# Fitting a minibinder to a GAF domain protein

How can a small protein cover greasy side chains that sit among charged ones? Burying hydrocarbon is usually favorable, but pulling a charge out of water is costly unless it finds a partner. That is the problem at this site on a GAF domain-containing protein from Paenibacillaceae, approached here with a 73-residue minibinder.

Target sequence, possibly one domain of the protein: MTPTQIFVEEQLQQLLMRTQSDLTAIGVLDRATRKIQWYSVYGSVSNRTQRIRQQINIGLTGEVLRTGRFLQTRATKQELFDLGESIMMTEKLLHAAAWPIIFNDLQIYGTIFIGKRNEGNYNTQQIEAGTEIVHDLANFCAQYFI

Starting binder: MLSEEDVDRMEEVLDAALDDEGDDVESLADDVRSFLRKNPGNPEAVQQLLNLFEDLDAPDEVLEELREALRSQ

The predicted pose of the binder on its target:
Amino acid sequence: MTPTQIFVEEQLQQLLMRTQSDLTAIGVLDRATRKIQWYSVYGSVSNRTQRIRQQINIGLTGEVLRTGRFLQTRATKQELFDLGESIMMTEKLLHAAAWPIIFNDLQIYGTIFIGKRNEGNYNTQQIEAGTEIVHDLANFCAQYFI
Amino acid sequence: MLSEEDVDRMEEVLDAALDDEGDDVESLADDVRSFLRKNPGNPEAVQQLLNLFEDLDAPDEVLEELREALRSQ
């Protein structure tokens, strides 16, 4: 692996541990198609996740990309298909949160995503720990991938 | 809102699509047709499955089965 890939993987692993998540991921907005591609995924149980081309008009990550705000969502198994969040359906996630990747406060280039397969909410300490890691990781991604 | 039975059936089709290694388009199309036969007149379930399969880049034959079902409802 390249030094860049090692750093990203280490940060996703730390993010997963500090937030007690089952999956962490980096999504990149393809501006030509207006779809999210999952550039890097840690904790995945499906080979299909990085091949998802998710539309930004629906779902948690679409809302993050449209608003530029950190957002959370949760679902029972019955609610998953109504949410329209393909990564949650594919990875069987019941709770998720995502931060935007913003370059120079001007454009949103992607998202950093956490999710878990149990019904427990993310508490304040988990979100604060995640935000600390996300600050550095998002700046790295905006500099090197966008 | 989708019923529990709807969700169970949709999950079966999703699991089949996720297990597909890209070469068995006819098997997935058959699974979708079976789903449609068991869920007549349920456009909400069909629409949600179509949206998901579009995001998963499912084969055009599979997507067209779902699109045709929506047009007939």

The target's F81, M89 and I52 lie among basic R48, R51, K77 and K92 and acidic E79 and D82. The starting binder meets this surface mainly with helices 1 and 3. Every structure and binding change below is a computer prediction, not a laboratory measurement. Each candidate makes one or more replacements in the binder and is compared with the best design so far.

## E44N

E44 in binder helix 3 lies near the target's D82, so what happens when it loses its charge? E44N is expected to reduce affinity. Removing a like-charge pair should ease repulsion, yet the candidate cannot be placed reliably on the target. The contacts do not explain why.

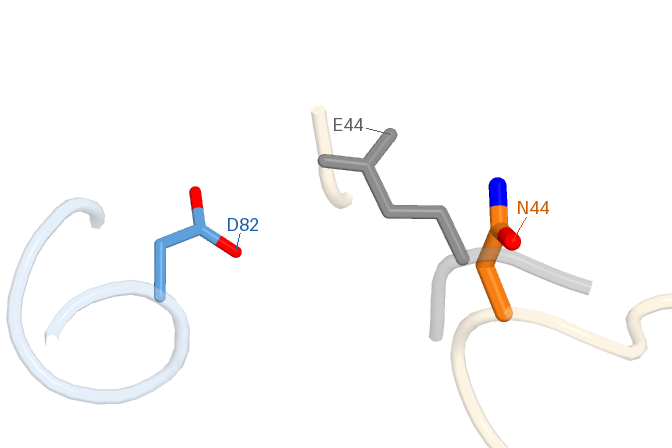
E44N near the target's D82, with the old side chain gray, the new one orange and target residues blue. Throughout, dashed lines are the polar contacts of just the one model drawn; a bond that most other predictions lack is treated as absent in the text.

## L56A

How does alanine serve in place of leucine in helix 3? L56A is expected to reduce affinity sharply. The leucine rests against the target's I52, while the alanine candidate has no dependable binding mode. A lone methyl group probably cannot reach that hydrophobic partner.

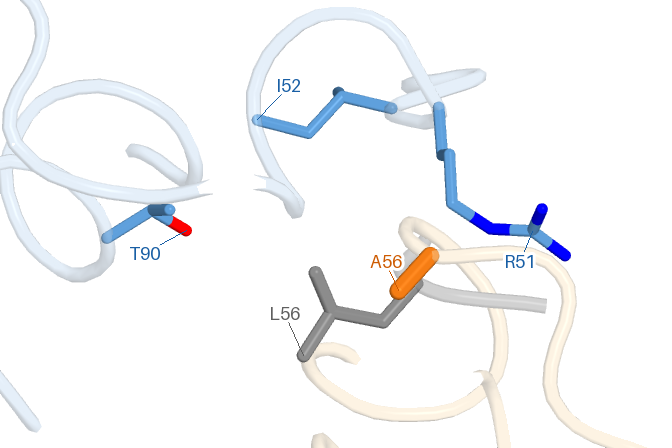
L56A with the target's R51, I52 and T90.

## M10L

What comes of trading one hydrophobic residue for another in helix 1? Expect reduced affinity from M10L. Both side chains touch the target's F81, but binder L52 loses target S86 and binder L56 loses target I52. Branched leucine may seat the binder differently from flexible methionine.

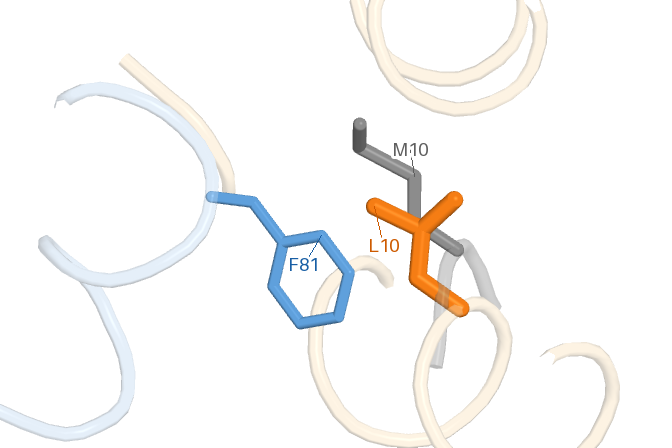
M10L beside the target's F81.

## E4Q

What does neutralizing an acid near the start of helix 1 do? E4Q is expected to leave affinity about the same. Glutamate and glutamine both only graze the target's Q78, and binder V7 loses its contact with target K77. The starting design stays.

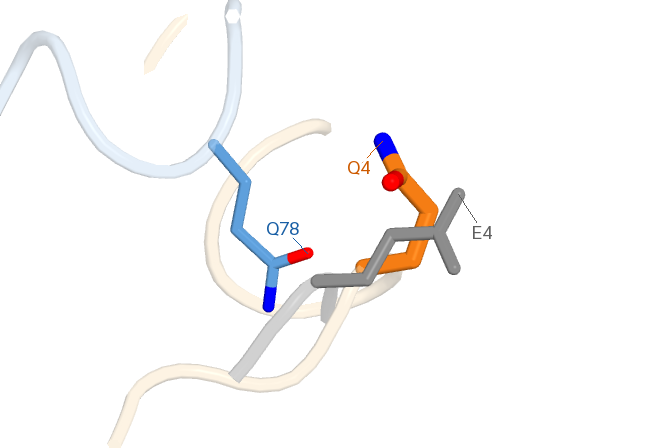
E4Q beside the target's Q78.

## E4K

And if that charge is reversed? E4K is expected to enhance affinity, and becomes the best design so far. Lysine also just brushes target Q78, but binder S3 gains a backbone hydrogen bond to that residue, while V7 again loses K77. A positive charge may suit the nearby target acids, although no new salt bridge appears.

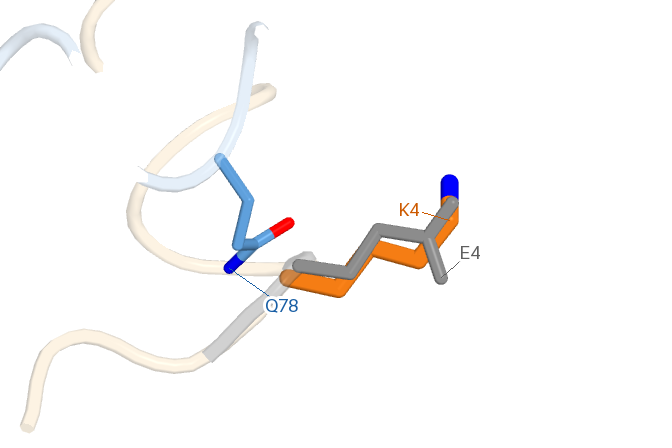
E4K beside the target's Q78.

## Q48T

How does a shorter, branched residue fare in helix 3? No real change in affinity is expected from Q48T. Glutamine skims the target's F81 and D82, whereas threonine sits against F81, as binder L2 and E11 now do too. The added contact brings no clear gain, so it is not kept.

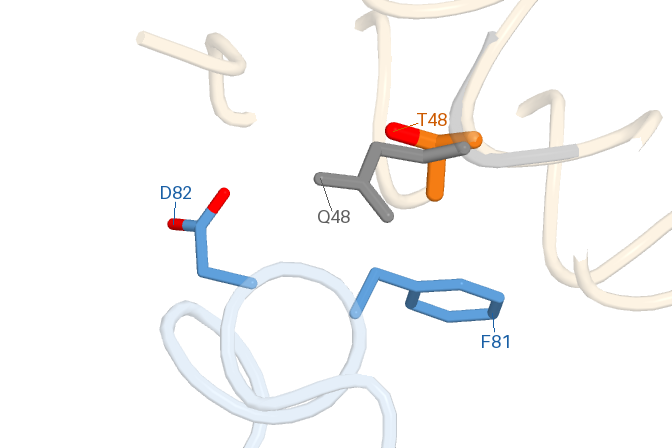
Q48T with the target's F81 and D82.

## E11D, D20N and G22D

What follows from shortening an acid in helix 1 and moving a charge along the next loop? Affinity is expected to hold steady. D11 keeps the salt bridges to target K77 and K92, and N20 keeps the backbone hydrogen bond to target R48. Position 22 goes from grazing R48 to no lasting contact. The main interactions survive, but the replacements are not adopted.

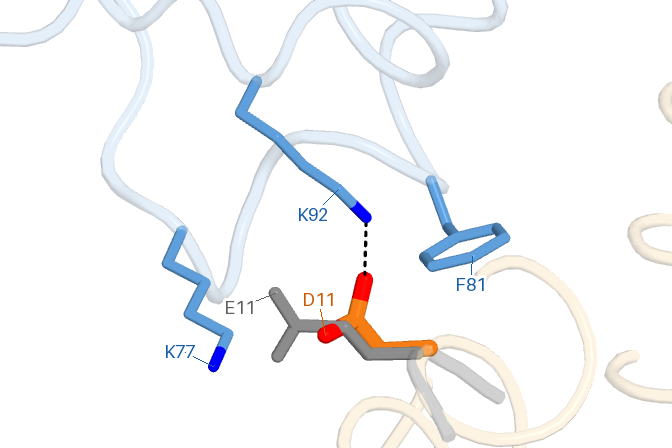
E11D with the target's K77, F81 and K92.

## M1W, L2S and E11Q

What about reworking the binder's N-terminus while neutralizing position 11? This candidate is expected to reduce affinity greatly, and its placement is uncertain. Previously M1 brushed target D82, L2 lay against D82 and hydrogen-bonded through the backbone to Q78, and E11 paired with K77 and K92. Losing the leucine or the charge could matter, as could tryptophan's bulk, but the effects cannot be separated.

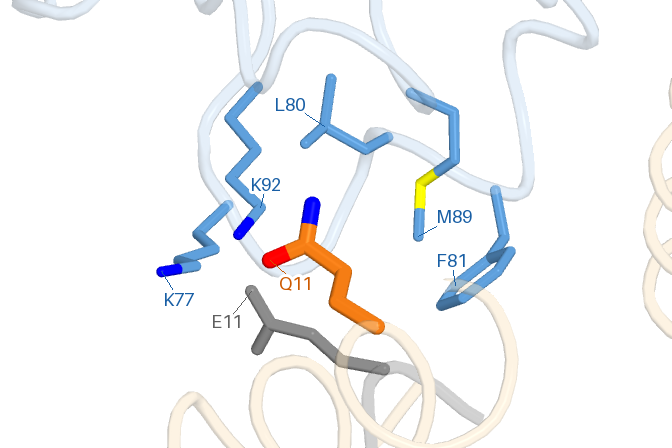
E11Q with the target's K77, L80, F81, M89 and K92.

## L56V

How does valine, between alanine and leucine in size, do at position 56? A large reduction in affinity is expected for L56V. As with alanine, no trustworthy complex emerges. Being hydrophobic seems insufficient, and meeting target I52 probably takes leucine's length.

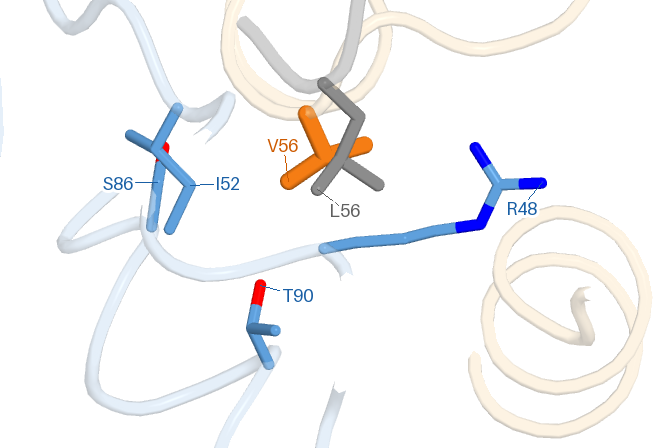
L56V with the target's R48, I52, S86 and T90.

## M1G, M10R and L14E

What happens with glycine at the N-terminus and two new charges in helix 1? Together they are expected to reduce affinity severely, leaving no reliable binding mode. M1 only skimmed target D82, but M10 and L14 covered F81, with L14 also touching M89. Charges against this greasy patch are the likely problem, though no replacement is tested alone.

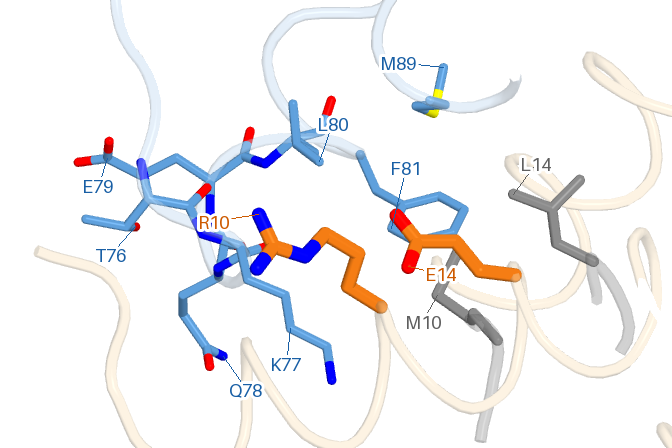
M10R and L14E laid onto the earlier design's pose, with target residues including K77, F81 and M89.

## L2F

What does an aromatic ring do in the N-terminal loop? L2F is expected to enhance affinity and is carried forward. Phenylalanine keeps leucine's contacts with target Q78 and D82, adds a backbone hydrogen bond to D82, and reaches F81. Binder E11 and Q48 also engage F81, and E44 no longer crowds D82. The larger ring plausibly helps enclose the target's own.

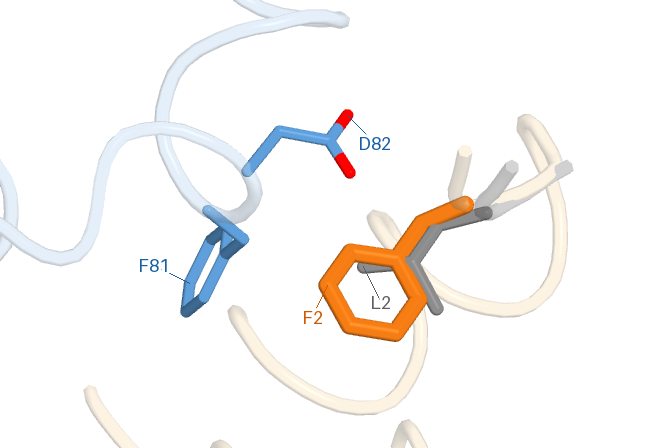
L2F with the target's F81 and D82.

## L52F

How does the same swap go in helix 3? L52F is expected to reduce affinity. Leucine touches target S86 and M89, but phenylalanine keeps only M89. Binder L56 loses target I52, and the N-terminal region loses two backbone hydrogen bonds, suggesting that the ring shifts the binder.

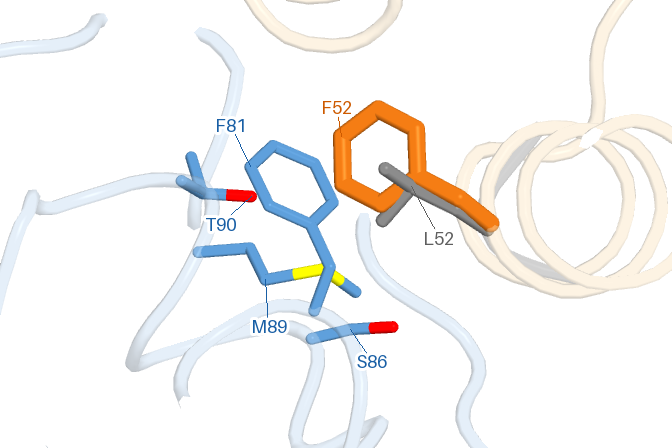
L52F with the target's F81, S86, M89 and T90.

## A17V, E44R and Q48V

What do two valines and a charge reversal bring? Enhanced affinity is expected, making this the best design so far. In helix 1, V17 retains alanine's backbone hydrogen bond to target R48. In helix 3, R44 forms a salt bridge with target D82 where E44 had no stable contact, and V48 trades a hydrogen bond to F81's backbone for hydrophobic contact. Binder E11 loses its bridge to K92. The new charge pair and the cover over F81 both make chemical sense, but neither can take sole credit.

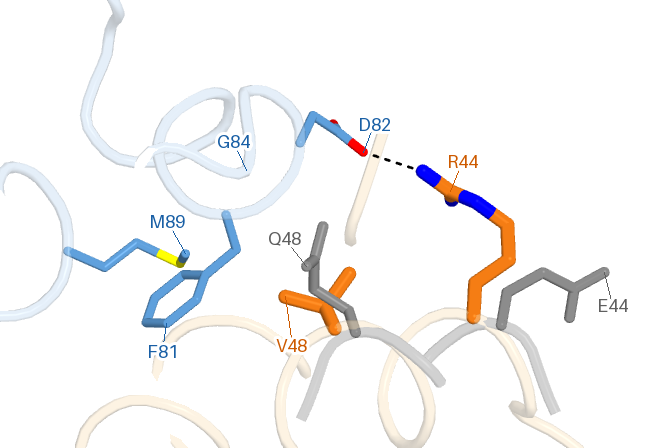
Q48V and E44R with the target's F81, D82, G84 and M89.

## L52Y

What about a ring bearing a hydroxyl at position 52? L52Y is expected to reduce affinity. Tyrosine touches target S86 and M89 just as leucine does, so the contacts offer no explanation. Taken with phenylalanine, it suggests that rings fit this spot poorly.

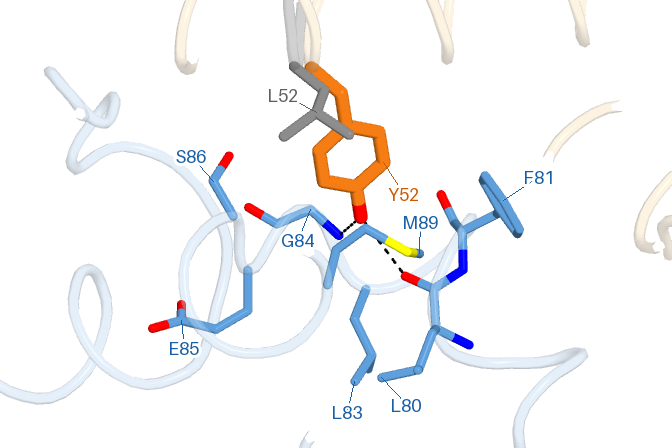
L52Y with target residues including F81, S86 and M89.

## F53Y

What does a hydroxyl do on a helix 3 residue with no steady hold on the target? F53Y is expected to reduce affinity drastically. Tyrosine makes no lasting target contact either. Binder D23 gains salt bridges to target R48 and R51, but binder D55 and L56 stop resting against target R53 and I52. The hydroxyl may disturb the binder's own packing and displace this end of the helix.

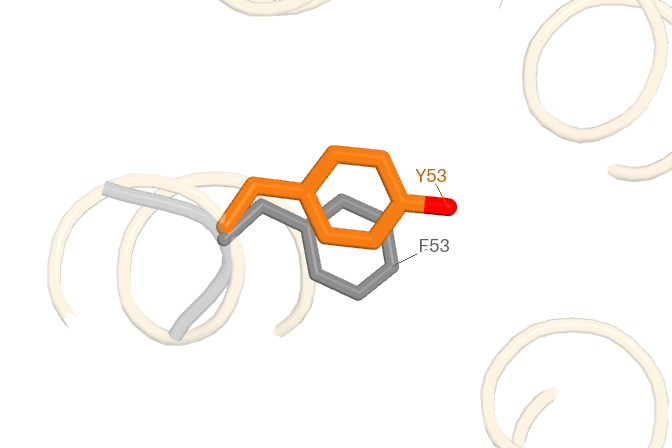
F53Y, with no target residue close enough to be drawn.

## M1Q, K4Y and R44M

How does the binder fare with glutamine at its tip and two positive charges removed? The combination is expected to reduce affinity. Q1 touches target Q78 as methionine did, and Y4 meets it more fully than lysine, but M44 gives up the salt bridge to D82. Lost charge complementarity is a plausible cause, though it is not isolated.

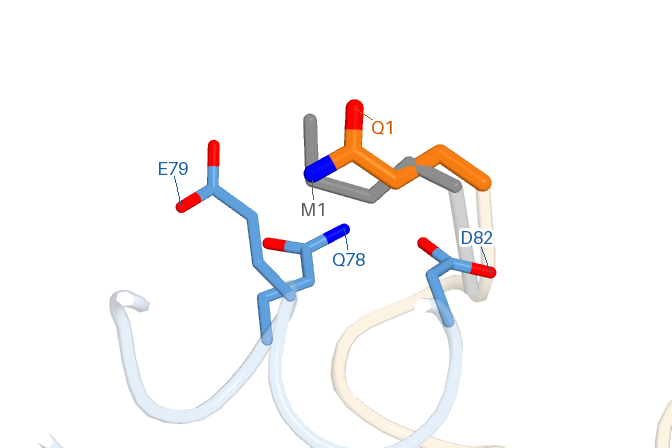
M1Q with the target's Q78, E79 and D82.

## F2L, E11D and D55E

What results from restoring leucine, shortening one acid and lengthening another? Affinity is expected to stay much the same, so none is kept. L2 holds phenylalanine's contacts, and D11 pairs with target K92 instead of K77. In helix 3, E55 preserves hydrogen bonds to target R53 and S86 while reaching target I52 and Q55. Gains and losses may cancel, or each replacement may matter little here.

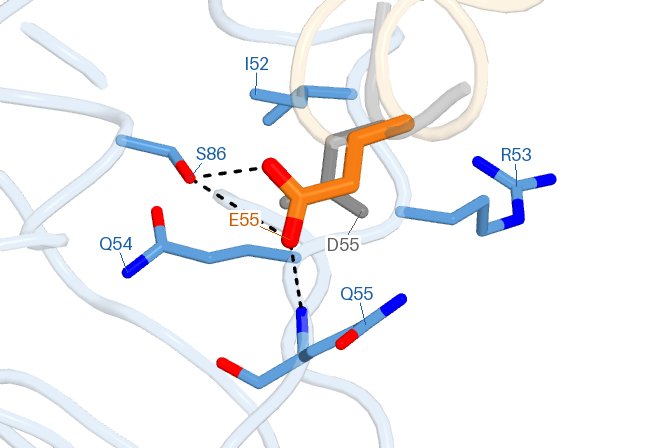
D55E with the target's I52, R53, Q54, Q55 and S86.

## N39V and A58I

What can two branched hydrophobic residues do in binder loops? They are expected to enhance affinity, and both are carried forward. Position 39 has no lasting target contact before or after, and I58 only grazes target R48, which alanine did not reach. Binder D23 gains a salt bridge to R48. The effect may be indirect, through loop shape, since that bridge also appeared with F53Y.

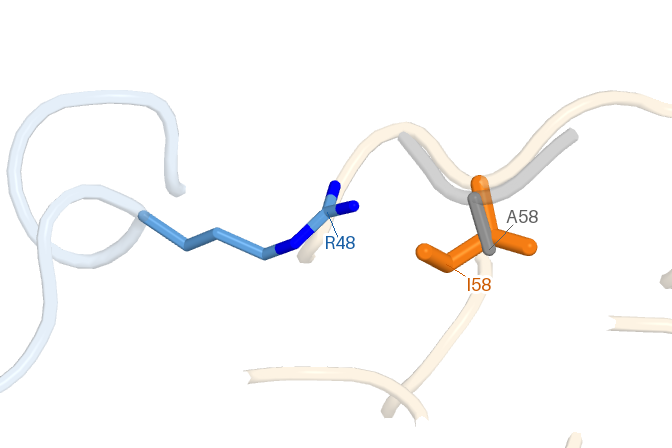
A58I beside the target's R48.

## M1G, D23N and L52Y

What if tyrosine returns alongside a terminal glycine and a neutralized loop acid? This set is expected to reduce affinity. G1 gains a backbone hydrogen bond to target D82, and Y52 adds hydrogen bonds to T90. However, N23 exchanges salt bridges with target R48 and R51 for a hydrogen bond to R48, and binder V7 leaves F81. Tyrosine already fared worse alone, so the lost charge need not be responsible.

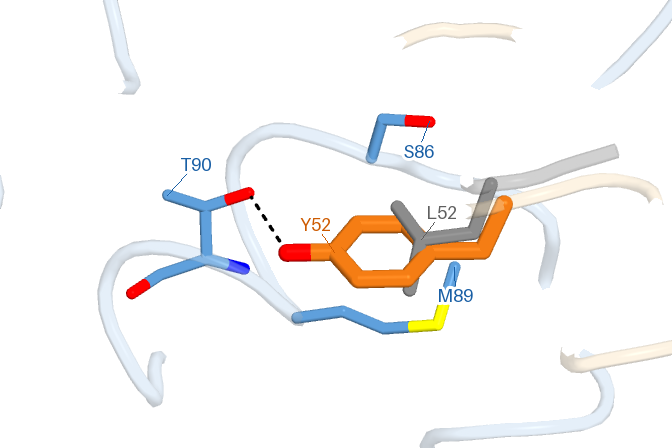
L52Y with the target's S86, M89 and T90.

## The resulting design

The best design overall carries L2F, E4K, A17V, N39V, E44R, Q48V and A58I. Its interface is confidently modelled, and it is expected to have much greater affinity than the starting binder.

Final sequence: MFSKEDVDRMEEVLDAVLDDEGDDVESLADDVRSFLRKVPGNPRAVQVLLNLFEDLDIPDEVLEELREALRSQ

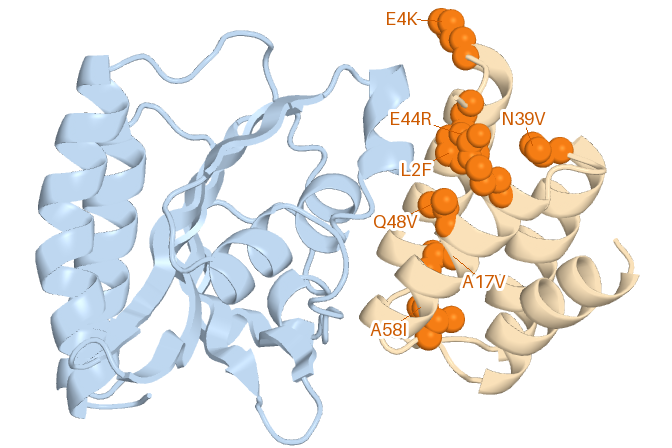
The final complex, with the target pale blue, the binder pale orange and side chains that differ from the start as orange spheres.

## What this target wants

The predictions favor a hydrophobic center around target F81, supplied by binder F2, V7, M10, L14 and V48, with L14 and L52 covering target M89. They prefer methionine to leucine at position 10, and leucine to an aromatic ring at 52. Position 56 appears to need leucine's reach to target I52, while binder D55 holds the neighboring target R53 and S86 through hydrogen bonds.

Around that center, the favored design matches charges: binder R44 meets target D82, D15 meets K92, and D23 meets R48 and R51. These pairings are not tested singly. Lysine is preferred at position 4, and either acid appears acceptable at 11.

The predictions argue against shortening L56, putting rings at 52, adding a hydroxyl to binder F53 and, less certainly, placing charges at 10 and 14. Extra contacts alone do not promise higher predicted affinity, especially when the binder loses its hold on target I52.